Scientist: A methionine stands out at this site, on the target strand that pairs with the binder, with a binder tryptophan and leucine resting against it. The target is a DUF6941 family protein from Bacillus, possibly just one domain, and the design is a 71-residue minibinder.

Target: MPMITNFVYCEQVESINQKPAIIGPLNFLNPKFIPGMFSFTVSFGVIGMDTERENTLKLMFLDPNDIEVAGTEVLNIPISLNPNEGKIPMEVRGFIANMEFKNVIFRSAGLYNTEIILNGESIGRSPIMVKGVEVE

Starting binder: MQKYKPLLSAEKSKNGGEEYQIPGVDEVKRSEEDDKKNTLLYFDKDGDLIDEVDIKDLTSWKLTAYELVPD

The predicted pose of the binder on its target:
Amino acid sequence: MPMITNFVYCEQVESINQKPAIIGPLNFLNPKFIPGMFSFTVSFGVIGMDTERENTLKLMFLDPNDIEVAGTEVLNIPISLNPNEGKIPMEVRGFIANMEFKNVIFRSAGLYNTEIILNGESIGRSPIMVKGVEVE
Amino acid sequence: MQKYKPLLSAEKSKNGGEEYQIPGVDEVKRSEEDDKKNTLLYFDKDGDLIDEVDIKDLTSWKLTAYELVPD
Repeated sequence: MPMITNFVYCEQVESINQKPAIIGPLNFLNPKFIPGMFSFTVSFGVIGMDTERENTLKLMFLDPNDIEVAGTEVLNIPISLNPNEGKIPMEVRGFIANMEFKNVIFRSAGLYNTEIILNGESIGRSPIMVKGVEVE
Repeated sequence: MQKYKPLLSAEKSKNGGEEYQIPGVDEVKRSEEDDKKNTLLYFDKDGDLIDEVDIKDLTSWKLTAYELVPD
């Protein structure tokens, strides 16, 4: 059963010596004004995925009413060219992903979620609070 | 030590560069229709609707993914 692991909202992810580094973890998203724009990154892992077949991935960023305000189309995850059935346990097969959201429009404060859809099925939601100066 | 290699890279940039622009726009309102709650309605100075835009289409994104490989 696929699972999300190590989900982090952050300012950026960079490659340092060919390894990803999470920079500036965010405890909440803080656009200066609402309505307003804010850019952020999420980093997460998926484990327990069957990597020897085609998989699809979609990310959705949902407002407090579960309306998708940002996200991807359905993305095709390639079949692993180095399947490691005997070397990597099935339970930890999967990937690490970084998603940069640029200029997401926030029209309300409150609890937002990133939802991850694998093969057309939600494997989890990760909440983040959004706060900013509300302007009428 | 865990080793990873690139698996997927995908991205979307805004149409028309840095900003989506619609000629003749005077006012922008959010749709109140139940099936268009994530839609912006663009009106000209005479109050005529000239375009509709899904809010998702105003956001850029980049996703990169890496798979675990053996040592």

How do they meet?

Colleague: The binder's strand from Ser60 to Tyr66 makes backbone hydrogen bonds along the target's Ile96 to Lys102, which includes that methionine, Met99. All structures and binding effects here are predictions and may be mistaken. Each mutant is compared with the parent, the best design so far.

Scientist: Take p.Lys62Trp. The binder's Lys62 pairs backbones with target Glu100 and lies against it.

Colleague: The calculation strongly disfavors it, and no reliable pose emerges. A bulky indole may suit that acidic neighbor less well than a flexible, positive lysine.

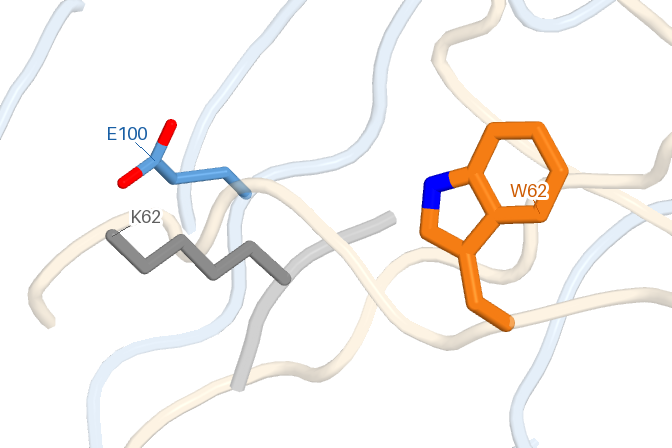
The p.Lys62Trp mutant is laid onto the parent's pose near Glu100, with the old side chain gray, the new one orange and target residues blue. These views use one predicted model apiece and draw its polar contacts as dashes; the text follows the consensus of the predictions, so the two can differ.

Scientist: What about p.Ala65Val + p.Glu67Leu? Ala65 touches target Ala97, and Glu67 hydrogen-bonds to target Ser80.

Colleague: That ranks lower, with the binder's placement uncertain. Leucine's side chain cannot make that hydrogen bond, which could matter, but this mutant doesn't separate the swaps.

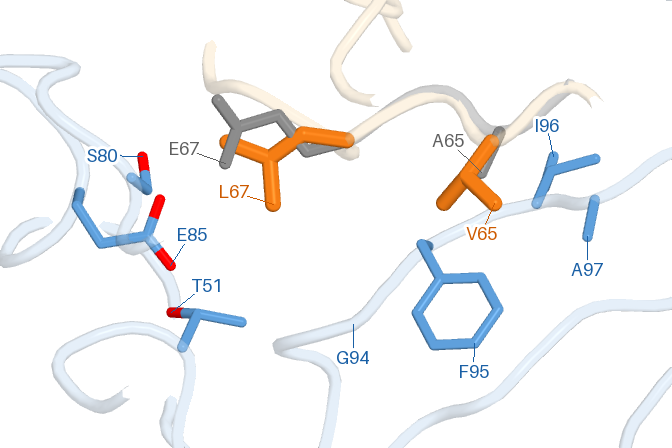
The p.Ala65Val + p.Glu67Leu swaps are shown with target residues including Ser80, Phe95 and Ala97.

Scientist: And p.Val69Ile? This loop valine only grazes the target's Asn84 and Ile88.

Colleague: The ranking hardly moves, so the parent stays. Isoleucine reaches target Asn82, but an extra carbon against a polar loop probably offers little.

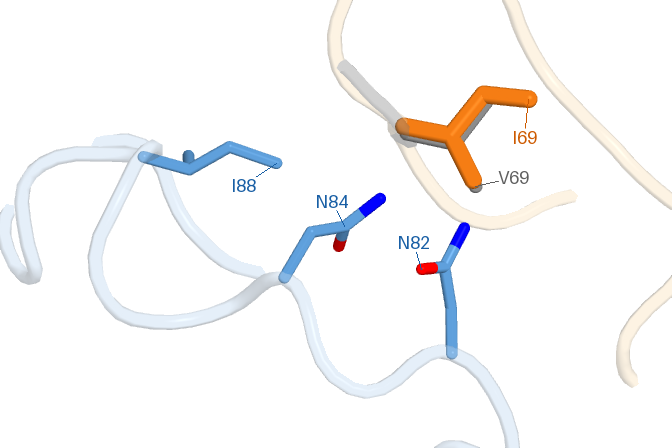
The p.Val69Ile swap is shown with target Asn82, Asn84 and Ile88.

Scientist: Consider p.Trp61Phe. Trp61 rests on target Thr72 and Met99 and hydrogen-bonds to the backbone of target Gly71.

Colleague: It's a predicted loss, without a dependable pose. Phenylalanine is smaller and lacks the indole NH, so it likely sacrifices both packing and a hydrogen bond that positions the ring.

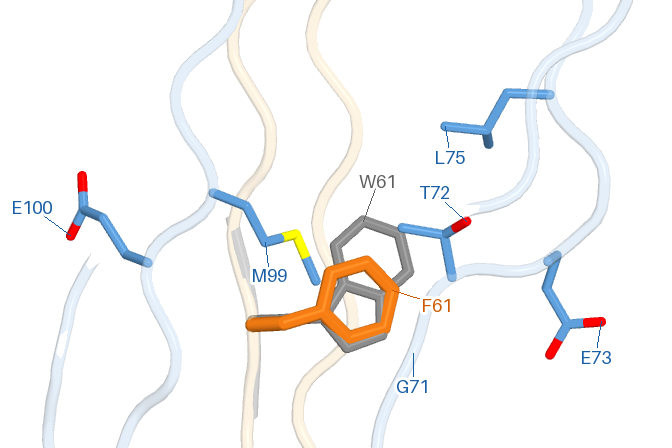
The p.Trp61Phe swap is shown with target residues including Gly71, Thr72 and Met99.

Scientist: How does p.Asn38Val + p.Leu58Met fare? Asn38 hydrogen-bonds to the backbone of target Glu68, and Leu58 leans on target Ile105.

Colleague: The calculation favors it, and it becomes the parent. Met58 lies against target Met37, while Val38 just brushes target Arg107. A binder loop also engages: Gly17 and Glu18 make backbone hydrogen bonds to the target's Lys102 and Asn103, and Glu19 meets its Ser39. Meanwhile binder Lys56 leaves target Glu68 and Val69, and binder Lys62 stops packing against target Glu100. The binder seems to settle differently, perhaps helped by methionine's flexibility, though neither swap can claim the credit alone.

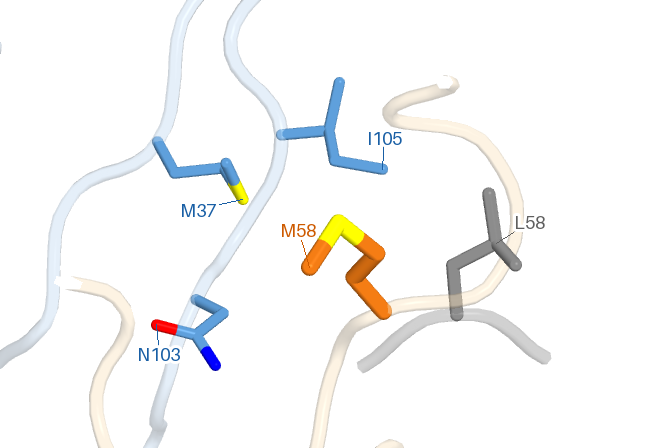
The p.Leu58Met swap is shown with target Met37, Asn103 and Ile105.

Scientist: From that parent, what does p.Glu19Asp + p.Leu63Val do? Glu19 touches target Ser39, and Leu63 sits among target Leu57, Leu75 and Met99.

Colleague: This mutant ranks worse. Asp19 hydrogen-bonds to Ser39, and Val63 keeps Leu75 and Met99 but no longer reaches Leu57. Binder Trp61 shifts from target Gly71 toward Leu75 and Phe101. Valine may underfill the hydrophobic patch, although either swap could be responsible.

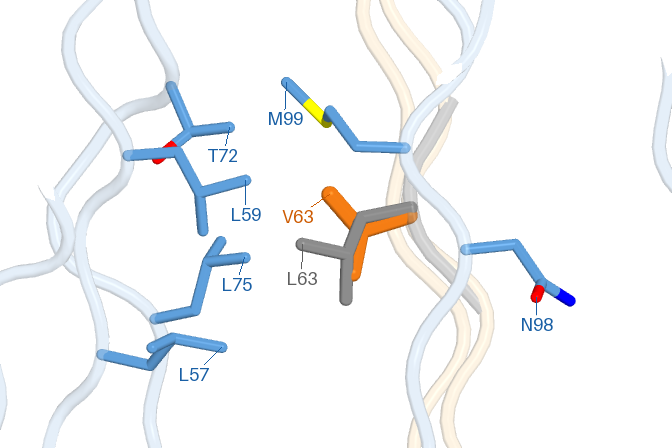
The p.Leu63Val swap is shown with target residues including Leu57, Leu75 and Met99.

Scientist: Then there's p.Leu8Phe, where the leucine contacts target Leu75.

Colleague: It ranks about level and isn't kept. The ring spreads across target Leu75, Ile77 and Pro78, but binder Leu7 loses Ile77 and binder Leu63 loses Leu75. It seems to take over surface its neighbors already covered.

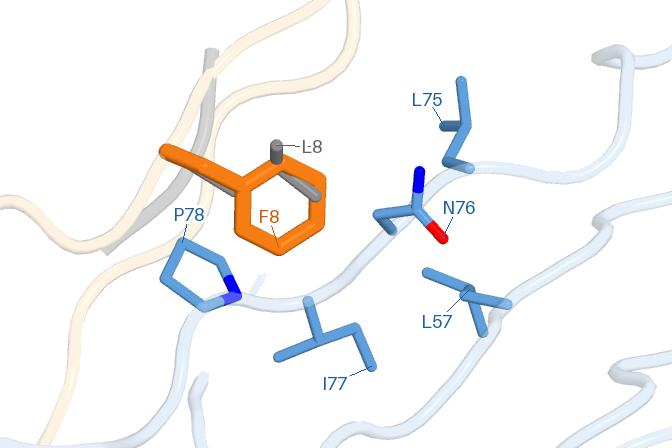
The p.Leu8Phe swap is shown with target residues including Leu75, Ile77 and Pro78.

Scientist: What happens with p.Glu19Ile, replacing the glutamate that meets target Ser39?

Colleague: A large predicted loss. Isoleucine finds no stable partner, the binder's Gly17 and Glu18 lose their backbone bonds, and its Tyr20 leaves target Met37. A branched, nonpolar side chain in these polar surroundings may unseat the whole loop.

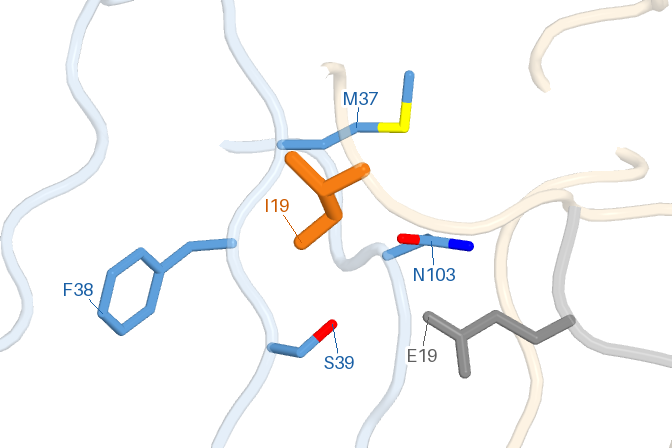
For p.Glu19Ile, the parent is laid onto the mutant's pose near target Met37, Ser39 and Asn103.

Scientist: And p.Arg30Tyr? In the parent, Arg30 rests on target Pro35.

Colleague: That ranks far higher and is the new parent. Tyr30 keeps Pro35 and both packs against and hydrogen-bonds to target Arg107, though binder Leu40 gives up Pro35. Aromatic rings sit well on proline and arginine. The swap also removes a positive charge that lay near Arg107 in the starting design, which plausibly helps.

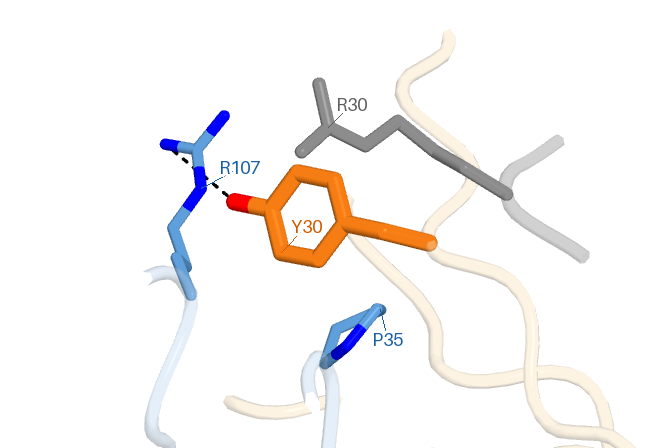
For p.Arg30Tyr, the earlier parent is laid onto the mutant's pose beside target Pro35 and Arg107.

Scientist: Building on that, how about p.Glu18Gly + p.Ala65Val? Glu18 makes a backbone bond to target Asn103, and Ala65 touches target Ala97.

Colleague: The pair is heavily disfavored by the calculation. Gly18 scarcely meets Asn103. Val65 moves onto target Phe95, while binder Leu7 loses Phe95, Leu8 loses target Leu75 and Tyr42 loses target Met37. Glycine might leave the loop too flexible to hold its bond, but the two effects are mixed here.

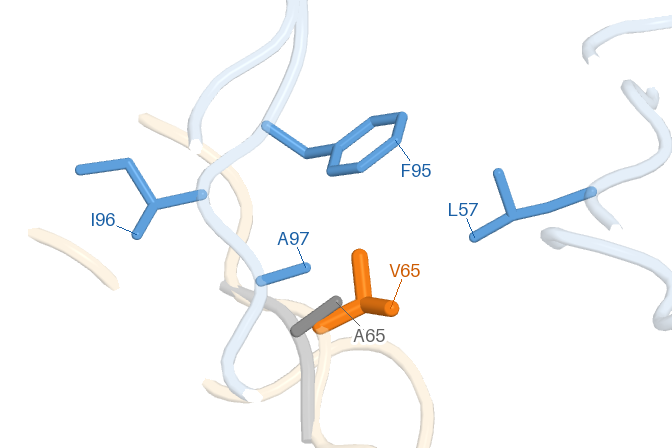
The p.Ala65Val swap from this pair is shown with target Leu57, Phe95, Ile96 and Ala97.

Scientist: What of p.Leu40Ile? Leu40 covers the target's Gly36 and Met37.

Colleague: It ranks much worse. Ile40 only skims Gly36, and binder Pro70 loses target Asn84. The two side chains are isomers, but isoleucine branches closer to the backbone, so its shape probably fits this surface poorly.

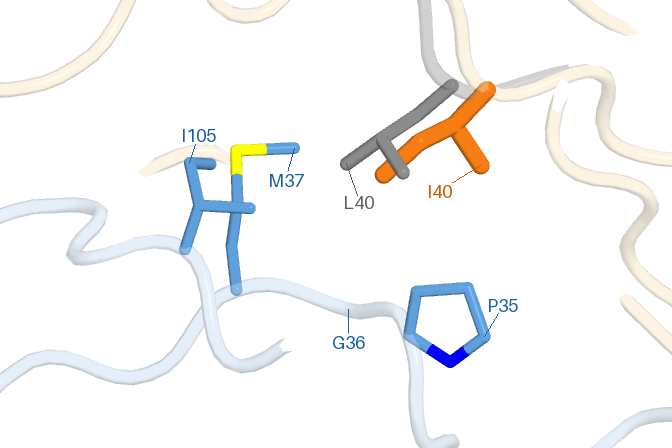
The p.Leu40Ile swap is shown with target Pro35, Gly36, Met37 and Ile105.

Scientist: Take p.Leu7Val. Leu7 lies across target Ile77, Pro78 and Phe95.

Colleague: No real change is predicted, and the parent stands. Valine holds Ile77 and Pro78, and binder Ala65 picks up Phe95, which may compensate for the shorter reach.

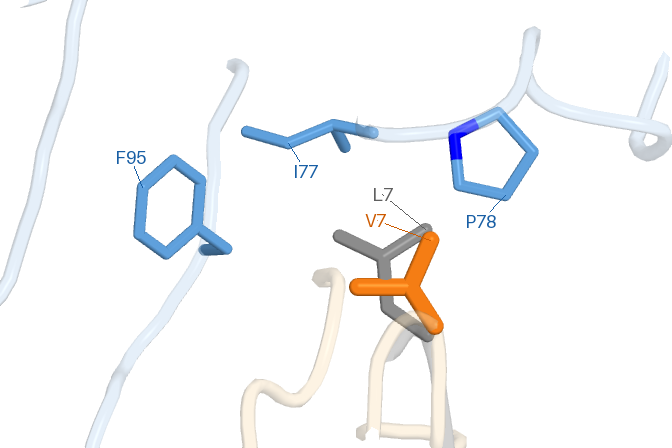
The p.Leu7Val swap is shown with target Ile77, Pro78 and Phe95.

Scientist: What does p.Glu19Asp do by itself, at the contact with target Ser39?

Colleague: It ranks alongside the parent and isn't adopted. Aspartate hydrogen-bonds to Ser39, while binder Trp61 loses its packing on target Gly71. Either acid seems to suit a spot where isoleucine didn't. This also points toward p.Leu63Val in the earlier pair, although the parent was different then.

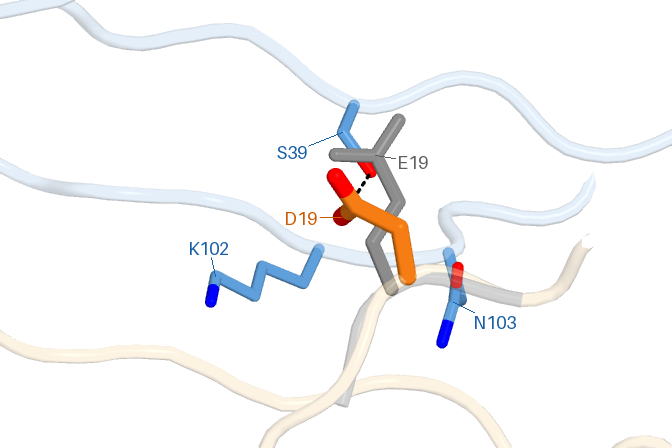
The p.Glu19Asp swap is shown with target Ser39, Lys102 and Asn103.

Scientist: And p.Ala65Val alone, replacing the alanine against target Ala97?

Colleague: The calculation is indifferent, so alanine stays. Valine takes target Phe95, while binder Leu7 loses Phe95 and Ile77, and binder Leu8 loses target Leu75. That looks like an even trade. The large loss with p.Glu18Gly therefore probably comes from the glycine or the combination. Suspicion also falls on p.Glu67Leu, less firmly because that pair had another parent.

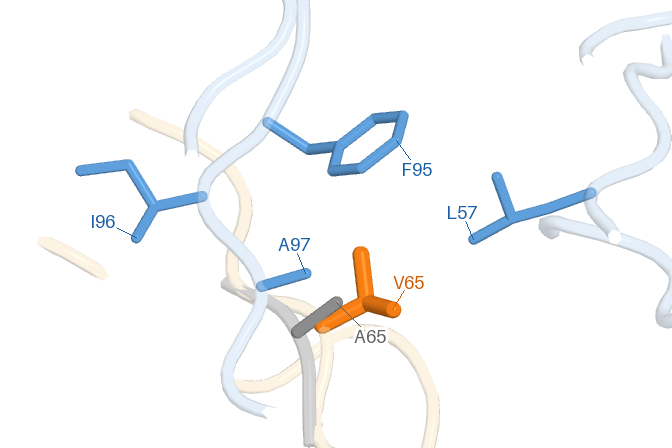
The lone p.Ala65Val swap is shown with target Leu57, Phe95, Ile96 and Ala97.

Scientist: How does p.Gln2Tyr + p.Thr64Asn compare? Gln2 hardly contacts target Lys19, and Thr64 pairs backbones with target Asn98.

Colleague: It's about a tie, leaving the parent in place. Tyr2 remains marginal, and Asn64 keeps the pairing, which needs only main-chain atoms. Binder Tyr4 gains target Lys19 and Pro20, Leu68 trades target Ile88 for Ile96, and Leu63 loses target Leu75. Those shifts may cancel out.

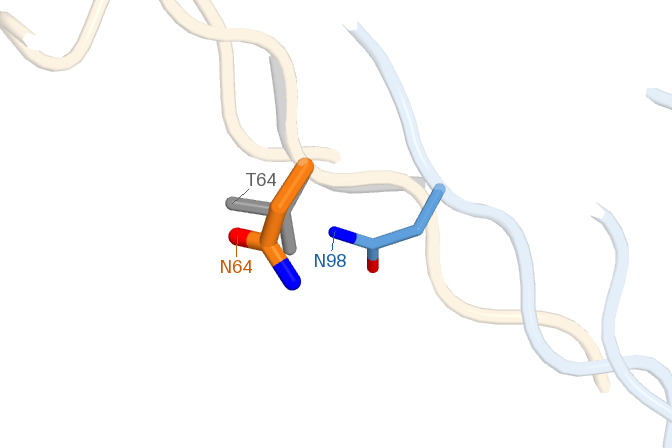
The p.Thr64Asn swap is shown with target Asn98.

Scientist: What about p.Tyr30Phe? Tyr30 lies against target Pro35 and Arg107 and hydrogen-bonds to the arginine.

Colleague: The mutant ranks far lower. Phenylalanine still touches both and adds target Ile105, but cannot make the hydrogen bond. The binder's Gly17 and Met58 also lose their backbone bonds to target Lys102 and Asn103, and its Tyr42 leaves target Met37. Only a hydroxyl is missing, so that group likely helps hold this side of the interface in position.

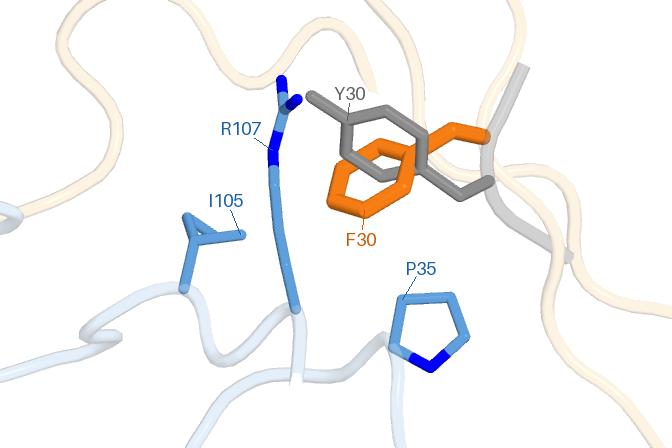
The p.Tyr30Phe swap is shown with target Pro35, Ile105 and Arg107.

Scientist: Which design comes out best overall?

Colleague: The one carrying p.Arg30Tyr + p.Asn38Val + p.Leu58Met. It ranks far above the start, and its interface is confidently predicted.

Its sequence is: MQKYKPLLSAEKSKNGGEEYQIPGVDEVKYSEEDDKKVTLLYFDKDGDLIDEVDIKDMTSWKLTAYELVPD

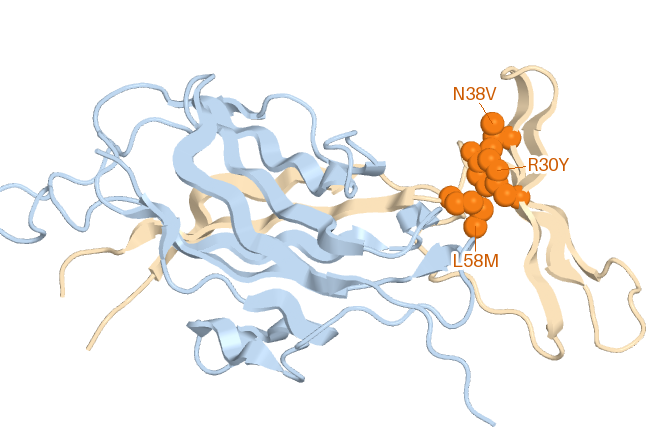
The final complex shows the target in pale blue and the binder in pale orange, with side chains that differ from the start as orange spheres.

Scientist: So what does this target want from a binder?

Colleague: The predictions favor a strand paired along target Ile96 to Lys102, with Trp61 bonding to the target's Gly71 backbone and, probably, a full-length Leu63 against its Leu75 and Met99. Beside that, they favor Tyr30, with both ring and hydroxyl, at target Pro35 and Arg107, and Leu40 over target Gly36 and Met37. Met58 also meets Met37, though it is favored only as a pair with Val38. The binder loop at target Ser39, Lys102 and Asn103 fares well with either acid at position 19.

On the binder, the calculation argues against phenylalanine at 30 or 61, isoleucine at 19 or 40, tryptophan at 62 and, less certainly, glycine at 18, valine at 63 and leucine at 67. Modest hydrophobic swaps at 7, 8, 65 and 69 are tolerated but bring no predicted gain. The predictions favor keeping well-placed hydrogen bonds and side-chain shape over simply adding hydrophobic bulk.